# Side-chain edits in a minibinder against an ArpU family regulator

Target, an ArpU family transcriptional regulator from Companilactobacillus futsaii: MGYSKSIISRGIIKLKSLPDINIDQTKKNARKVLKQYRILNRIAGRSLTSVKSPVLNGMPKNTNTNSIQENKSVQVVNASMELEEIDRAVNNLPQEYIDVIYYKYMSKETHTNLDIAGLVFGSITANKTVARRLSDGLLLFSESYRNGELLV

Starting binder, 64 residues: SELEELLEALRGQGAYNARRALRKYFAGMSAEEIKERIASLPPKSQERLKDYPEIIEEILEEKQ

The two are predicted to dock like this:
């Protein structure tokens, strides 16, 4: 409804009246994090297949072999935790930002802004609206992600 | 069924929300179990899943 938009707009206004936040760099930081989503998702999914062969639970440890398996397990956990942090931040956004961010960074297939305009707004002429929503959405994402860690 | 109830709860939701919910629901299932659960749905409910073809394809590929 209007709650999220009102709060975000008023929050943005308040931030501009405080010592400067580097909005452009903050958006770049958010973009960098979101660009990792698909890779992290593949890492988390591949390790589910590896876990189906639970050799570590039933065999004596070999330092080199166990270190490799332990490092892969750590990568899966780290990827899963990072996916959860990204999802938590995205889930806090107003729906109109979620829709465009999902197709741009999170869906199985990559989509251009023209594709997203058709998918979300039913018209490829909405590509400027998509670009604006993505840009504003990056700032909103950065405010939520890991308690503002991306704000600079 | 639980899947039917989930699909009703997803009405009016965007693709992101649908993906999260469906991945969670199918998380403990094999690809074959997923296909059987979908096939056992009423035809109208199966038609609802066609709104999410990219999502179902992704889930099934992760199980292989």
């Amino acid at each position: 409804m209007g709650y999220s938009k009102s709060i975000i707009s008023r929050g943005i206004i308040k931030l501009k009246s405080l010592p400067d936040i580097n909005i452009d760099q903050t958006k770049k930081n958010a973009r960098k994090v979101l660009k990792q989503y698909r890779i992290l998702n593949r890492i988390a999914g591949r390790s589910l297949t590896s876990v189906k062969s639970p050799v570590l639970n039933g065999m004596p440890k070999n330092t080199n072999t166990n270190s490799i398996q332990e490092n892969k397990s750590v990568q899966v956990v780290n990827a899963s935790m990072e996916l959860e942090e990204i999802d938590r931040a995205v889930n806090n956004l107003p729906q109109e930002y979620i829709d465009v961010i999902y197709y741009k960074y999170m869906s199985k297939e990559t989509h251009t802004n023209l594709d997203i305009a058709g998918l979300v707004f039913g018209s490829i002429t909405a590509n400027k609206t998509v670009a604006r929503r993505l840009s504003d959405g990056l700032l909103l994402f950065s405010e939520s992600y890991r308690n503002g860690e991306l704000l600079v | 069924s639980e899947l039917e109830e989930l699909l009703e709860a997803l009405r009016g939701q965007g693709a992101y929300n649908a993906r999260r919910a469906l991945r969670k629901y199918f998380a403990g299932m094999s690809a074959e179990e997923i296909k059987e659960r979908i096939a056992s749905l009423p035809p109208k409910s199966q038609e609802r899943l066609k709104d999410y073809p990219e999502i179902i394809e992704e889930i099934l590929e992760e199980k292989q």

The site combined a helical surface of the target with a loop running through Lys108, Glu109 and His111. From helix 2 of the binder, Ala15, Tyr16 and Arg19 gathered around target Tyr102, and Tyr16 also reached target Asp87, Val90, Ile98 and Met106. Binder helix 5 presented a row of glutamates to the loop and to target Asn41.

All structures and binding effects here were computed and would need experiments to confirm them. Each mutant was made from, and compared with, the best design so far, called the working design.

## 1. Glu57Gln

Binder Glu57, in helix 5, rested against target Lys108. Introducing Glu57Gln was predicted to lower binding sharply, and the edit was dropped. The mutant had no dependable placement on the target. Glutamine keeps roughly the shape of glutamate without its charge, so lost attraction to the lysine was one possibility, although this did not establish that the position required an acid.

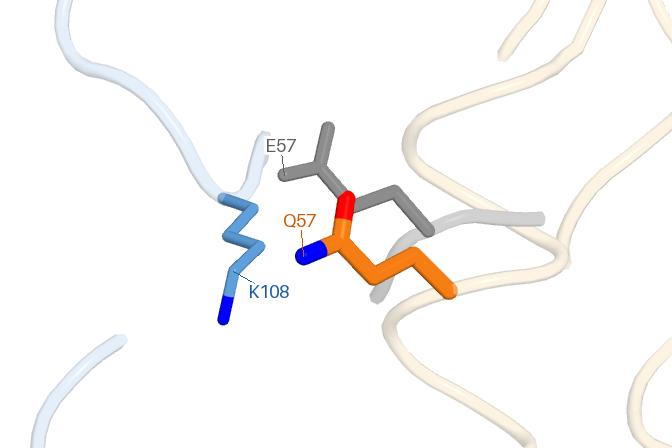
Glu57Gln beside target Lys108, with the old side chain in gray, the new one in orange and the target's residues in blue. Dashes in these pictures mark polar contacts in a single prediction; the text goes by what most predictions agree on, which may be fewer bonds.

## 2. Glu54Gln

Binder Glu54, a turn earlier, lay against target Lys108 and Glu109 and hydrogen-bonded to target His111. The Glu54Gln mutant was predicted to bind far less tightly than the working design and was discarded. Its bound arrangement was uncertain. So large a loss from so small a change suggested that the loop favored a carboxylate, a stronger hydrogen-bond acceptor than an amide.

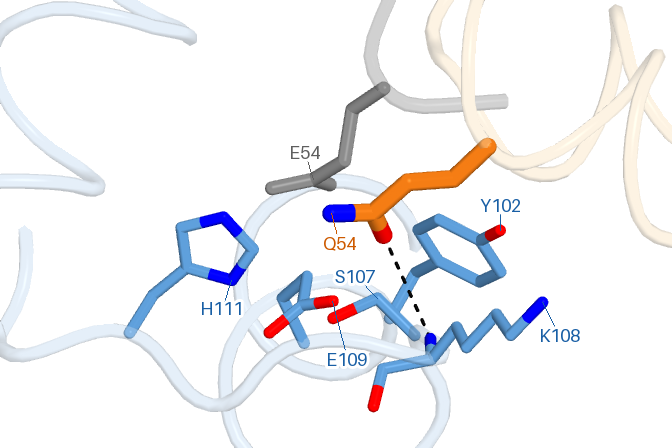
Glu54Gln with target Tyr102, Ser107, Lys108, Glu109 and His111.

## 3. Lys63Glu

Binder Lys63, near the end of helix 5, had no lasting contact with the target. Lys63Glu made predicted binding weaker, so lysine stayed. The mutant could not be placed reliably, and the contacts did not explain the loss.

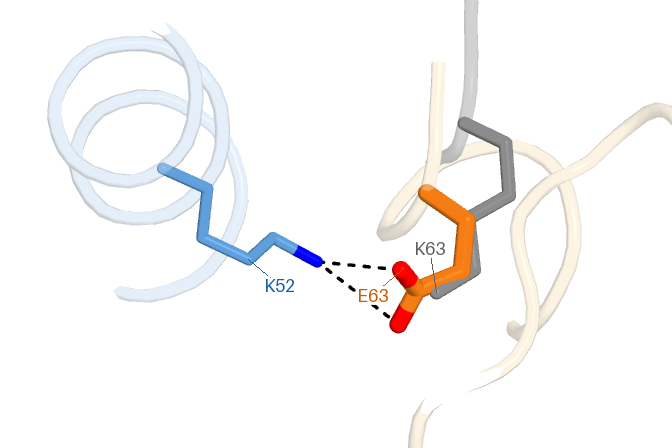
Lys63Glu with target Lys52.

## 4. Ile55Arg

Binder Ile55, in helix 5, only grazed target Tyr102. For Ile55Arg, the prediction was greatly weakened binding relative to the working design, and the edit was rejected. No well-defined complex emerged. The long, charged arginine may have fitted poorly into a space suited to a compact, branched hydrophobic residue.

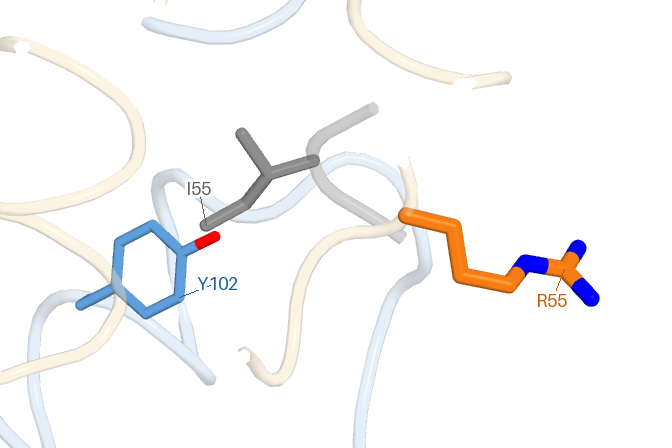
Ile55Arg laid onto the earlier design's pose, with target Tyr102.

## 5. Arg20Gln

Binder Arg20, in helix 2, made glancing contact with target Asn91. With Arg20Gln, the binder was predicted to hold the target more firmly, and this mutant became the working design.

Gln20 itself only brushed target Asp87. Elsewhere, the backbones of binder Ala15 and Tyr16 gained hydrogen bonds to target Asp99, while binder Arg19 lost its bond to target Asn41. The benefit therefore seemed indirect: a shorter, neutral side chain may have let helix 2 settle more favorably.

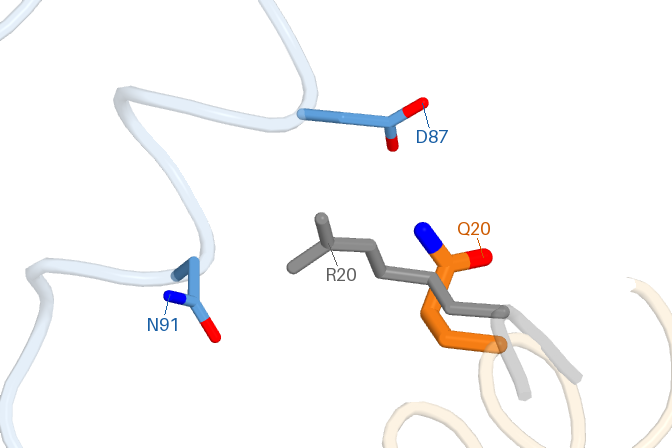
Arg20Gln with target Asp87 and Asn91.

## 6. Arg19Glu

Binder Arg19 hydrogen-bonded to target Tyr37 and lay against both that ring and target Tyr102. Introducing Arg19Glu lowered computed binding steeply, and arginine was retained. The new contacts could not be assigned. Arginine can rest along aromatic rings while donating hydrogen bonds, and the shorter, negative glutamate probably could not fill this double role.

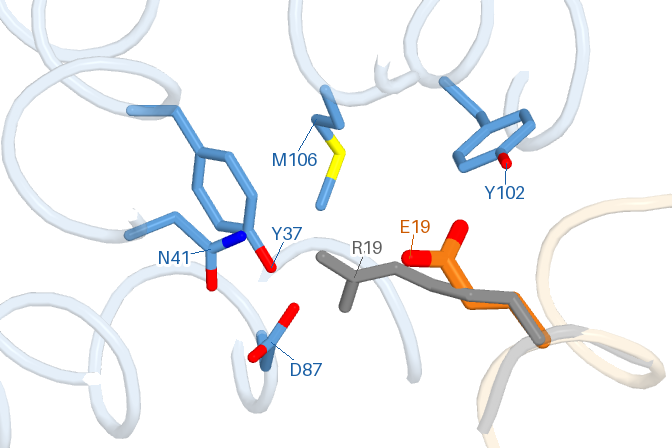
Arg19Glu laid onto the earlier design's pose, with target Tyr37, Asn41, Asp87, Tyr102 and Met106.

## 7. Ile55Met

Binder Ile55 still made only light contact with target Tyr102. The Ile55Met mutant was modelled as binding much less tightly than the working design and was not kept. Methionine pressed more fully against the tyrosine, but the binder shifted on the target. Like arginine, it is longer than isoleucine and lacks its branch near the backbone, so closer local contact may have come at the expense of overall fit.

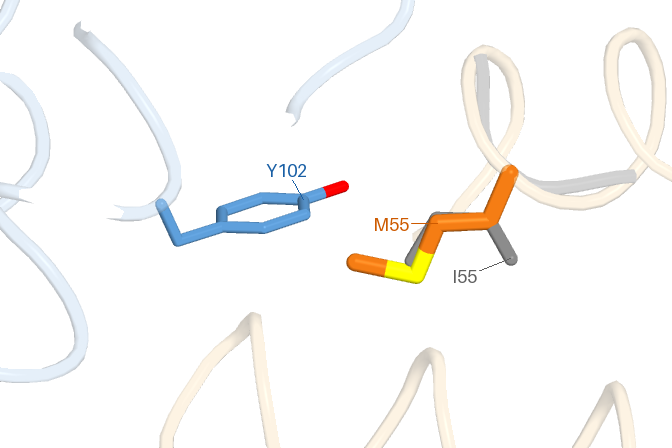
Ile55Met with target Tyr102, the old binder laid onto the new pose.

## 8. Lys24Glu

Binder Lys24, in helix 2, did not consistently touch the target. Lys24Glu made predicted binding stronger and joined Arg20Gln in the working design. Glu24 had no stable target contact either, but binder Glu54 gained a hydrogen bond to target Ser107. The charge reversal might have acted at long range or within the binder; local contacts offered no explanation.

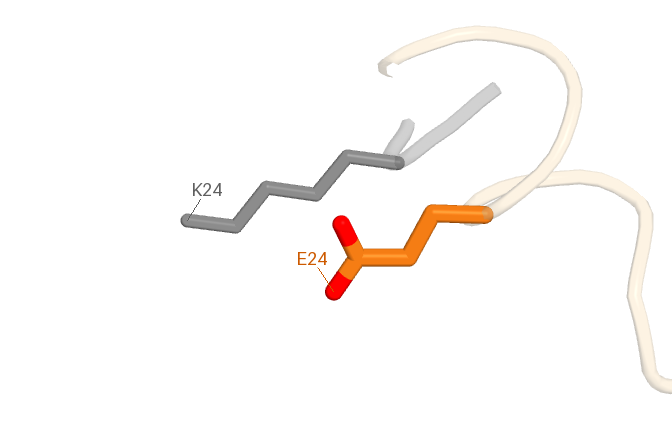
Lys24Glu, with no target residue close enough to be drawn.

## 9. Ile55Met with Glu24 present

Ile55Met recurred in the updated working design, where binder Ile55 again skimmed target Tyr102. The computed result was a large weakening of binding, and isoleucine remained. This time no reliable complex was obtained. The repeated loss supported the inference that shape mattered here and hydrophobicity alone was insufficient.

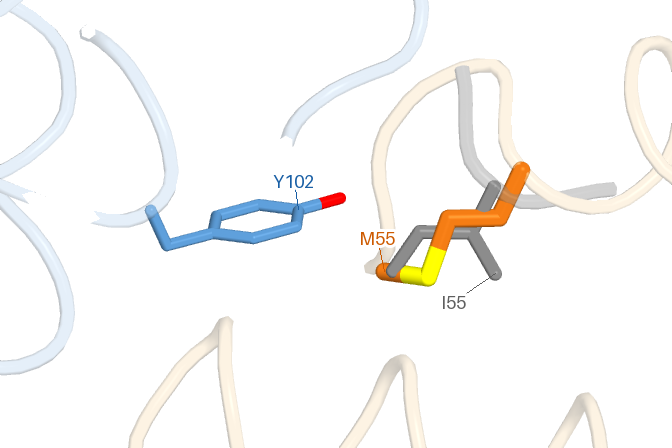
Ile55Met laid onto the earlier design's pose, with target Tyr102.

## 10. Gly14Lys

Binder Gly14, in the loop leading into helix 2, lightly touched target Gln95 and Asp99. With Gly14Lys, the binder was expected to hold the target far less firmly, and the edit was set aside. The mutant's position was unresolved. Although lysine could in principle pair with the aspartate, adding a side chain may have crowded the interface or strained the binder's loop.

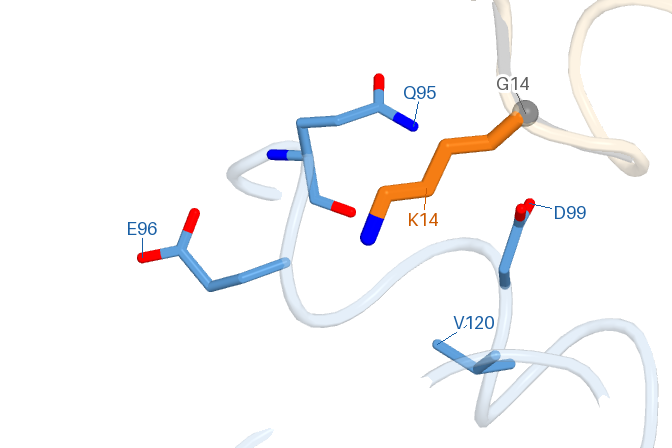
Gly14Lys laid onto the earlier design's pose, with target Gln95, Glu96, Asp99 and Val120.

## 11. Gln64Asp

Gln64, the binder's C-terminal residue, had marginal contact with target Thr49. Introducing Gln64Asp was predicted to reduce binding greatly, so glutamine was kept. No trustworthy bound structure resulted, and the faint original contact did not account for the effect. As with Lys63Glu, extra negative charge at the end of an already acidic helix may have been unfavorable.

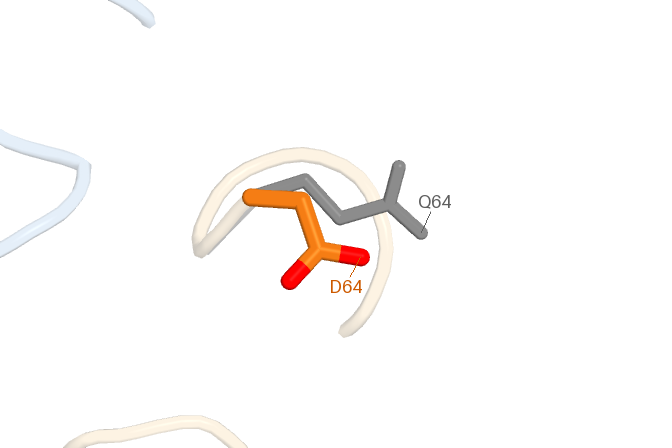
Gln64Asp laid onto the earlier design's pose, with no target residue close enough to be drawn.

## 12. Glu62Phe

Binder Glu62, in helix 5, had originally hydrogen-bonded to target Asn41 but now only brushed target Asn41, Gly45 and Thr49. The Glu62Phe mutant was predicted to bind more tightly than the working design and replaced it.

The ring packed against target Asn41, Gly45 and Arg46. Glycine leaves the neighboring backbone exposed, and a flat, nonpolar ring probably covered that patch better than a water-seeking carboxylate. Binder Asn17 also gained a hydrogen bond to target Gln95, and binder Arg19 settled against target Tyr37. The predicted gain came despite the loss of the bonds from binder Ala15 and Tyr16 to target Asp99, and from binder Glu54 to target Ser107.

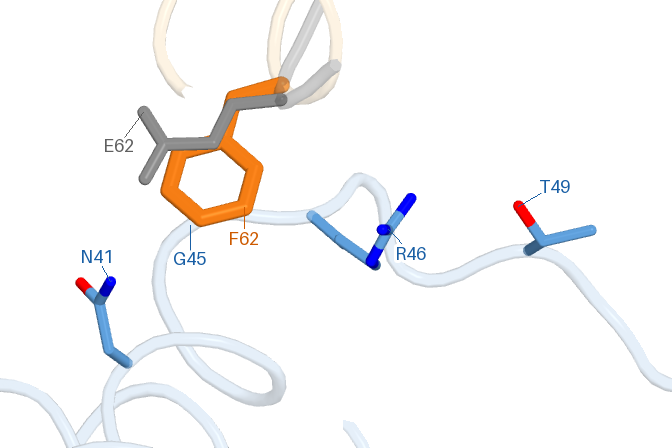
Glu62Phe with target Asn41, Gly45, Arg46 and Thr49.

## 13. Gly14Pro

Binder Gly14 remained just within reach of target Gln95 and Asp99. Gly14Pro made modelled binding much weaker and was not carried forward. The mutant lacked a convincing docked position. Proline adds bulk and restricts the backbone, either of which could have disturbed a turn that relied on glycine.

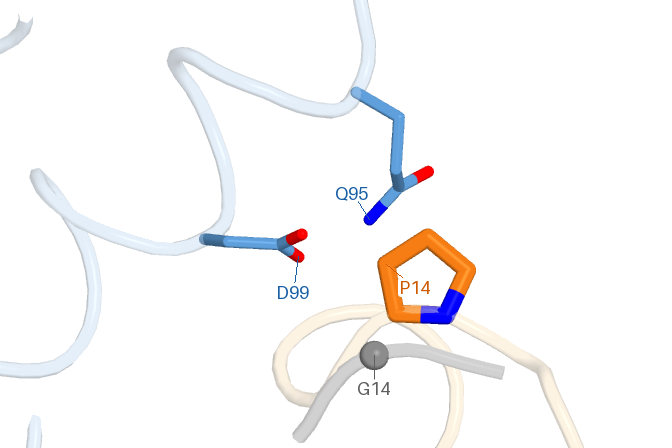
Gly14Pro laid onto the earlier design's pose, with target Gln95 and Asp99.

## 14. Glu57Val

Binder Glu57 lay against target Lys108, close to the like charge of target Glu109. For Glu57Val, predicted binding was essentially unchanged, and the working design kept glutamate.

Valine preserved the packing against target Lys108, although binder Glu54 lost its own packing on that residue. Relief of repulsion may have offset lost attraction. Charge was evidently dispensable at position 57 in this design, so the earlier glutamine result may have reflected that particular side chain or the different surrounding sequence.

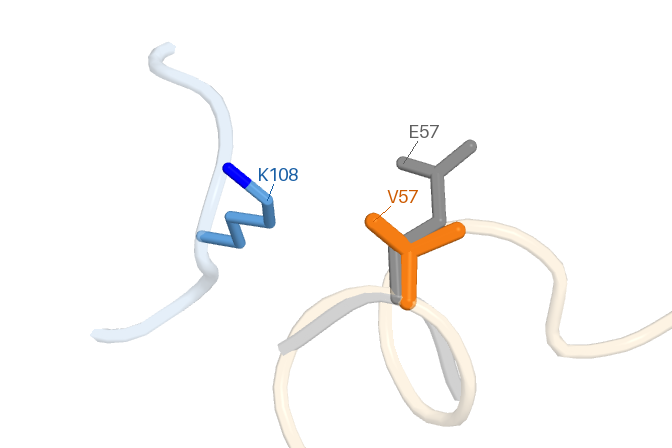
Glu57Val with target Lys108.

## 15. Gly14Asn

Gly14Asn placed a small polar side chain where the binder's glycine grazed target Gln95 and Asp99. With this edit, the binder was computed to hold the target much less firmly, and glycine stayed. No clear binding mode was found. Asparagine can often adopt glycine-like backbone angles, so its loss alongside lysine and proline pointed to a lack of room, or to a need for glycine's full flexibility.

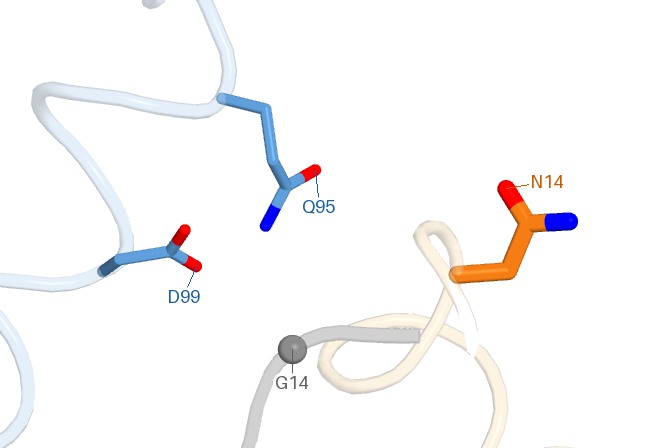
Gly14Asn laid onto the earlier design's pose, with target Gln95 and Asp99.

## 16. Glu54Lys

Binder Glu54 nestled against target Lys108 and Glu109, hydrogen-bonding to their backbone and to target His111. Introducing Glu54Lys was predicted to cut binding severely, and the edit was rejected. The mutant's contacts were too uncertain to describe. Lysine cannot accept hydrogen bonds from backbone amides, and together with Glu54Gln this suggested a site specific for a carboxylate.

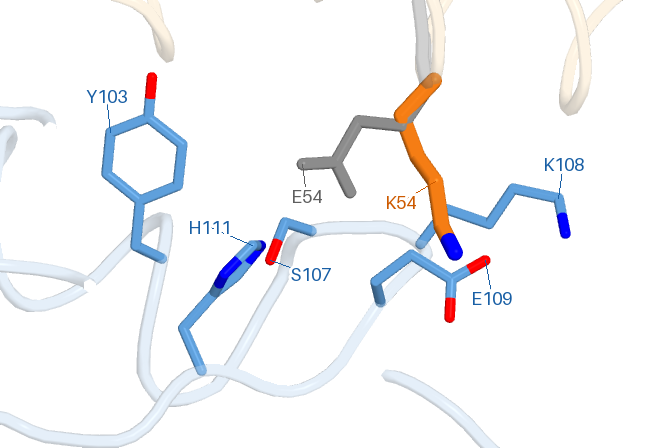
Glu54Lys laid onto the earlier design's pose, with target Tyr103, Ser107, Lys108, Glu109 and His111.

## The resulting design

The best design carried Arg20Gln/Lys24Glu/Glu62Phe. It was predicted to bind far better than the starting binder, and its interface was modelled with confidence.

Final binder: SELEELLEALRGQGAYNARQALREYFAGMSAEEIKERIASLPPKSQERLKDYPEIIEEILEFKQ

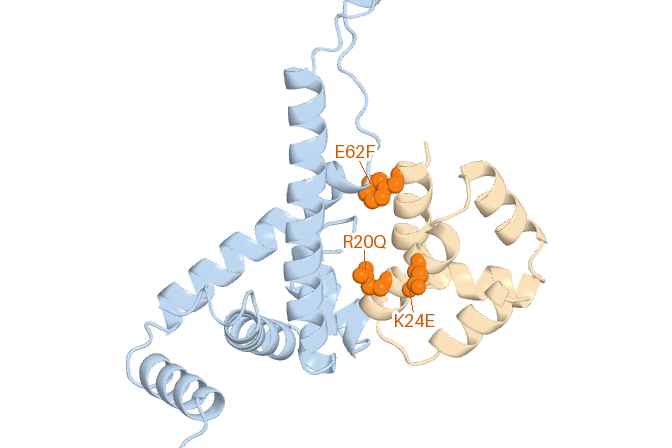
The whole final complex, with the target in pale blue, the binder in pale orange and the side chains changed by Arg20Gln/Lys24Glu/Glu62Phe as orange spheres.

## What the predictions favored

On binder helix 2, the predictions favored a cluster around target Tyr102. Small Ala15 lay against target Tyr102 and Tyr103, while aromatic Tyr16 covered the hydrophobic patch and bonded to target Asp87, and polar Asn17 reached target Gln95. These positions were never edited, so their roles rested on modelled contacts alone. Position 19 favored arginine over an acid against target Tyr37 and Tyr102. At the binder's periphery, neutral Gln20 and acidic Glu24 were preferred to the original basic residues.

On helix 5, the favored features were a carboxylate at position 54 for the target loop and an aromatic ring at position 62 over target Gly45. Binder Glu58 bonded to target Asn41 and binder Glu61 formed a salt bridge with target Lys108, though neither was varied. Position 57 accepted glutamate or valine, whereas glutamine fared badly in the starting sequence.

The predictions argued against replacing binder Gly14, putting longer side chains in place of Ile55, removing the acid at position 54, reversing the charge at position 19, or adding acids at positions 63 and 64. Several of these residues hardly contacted the target, so slight contact was no sign that a position was free to change.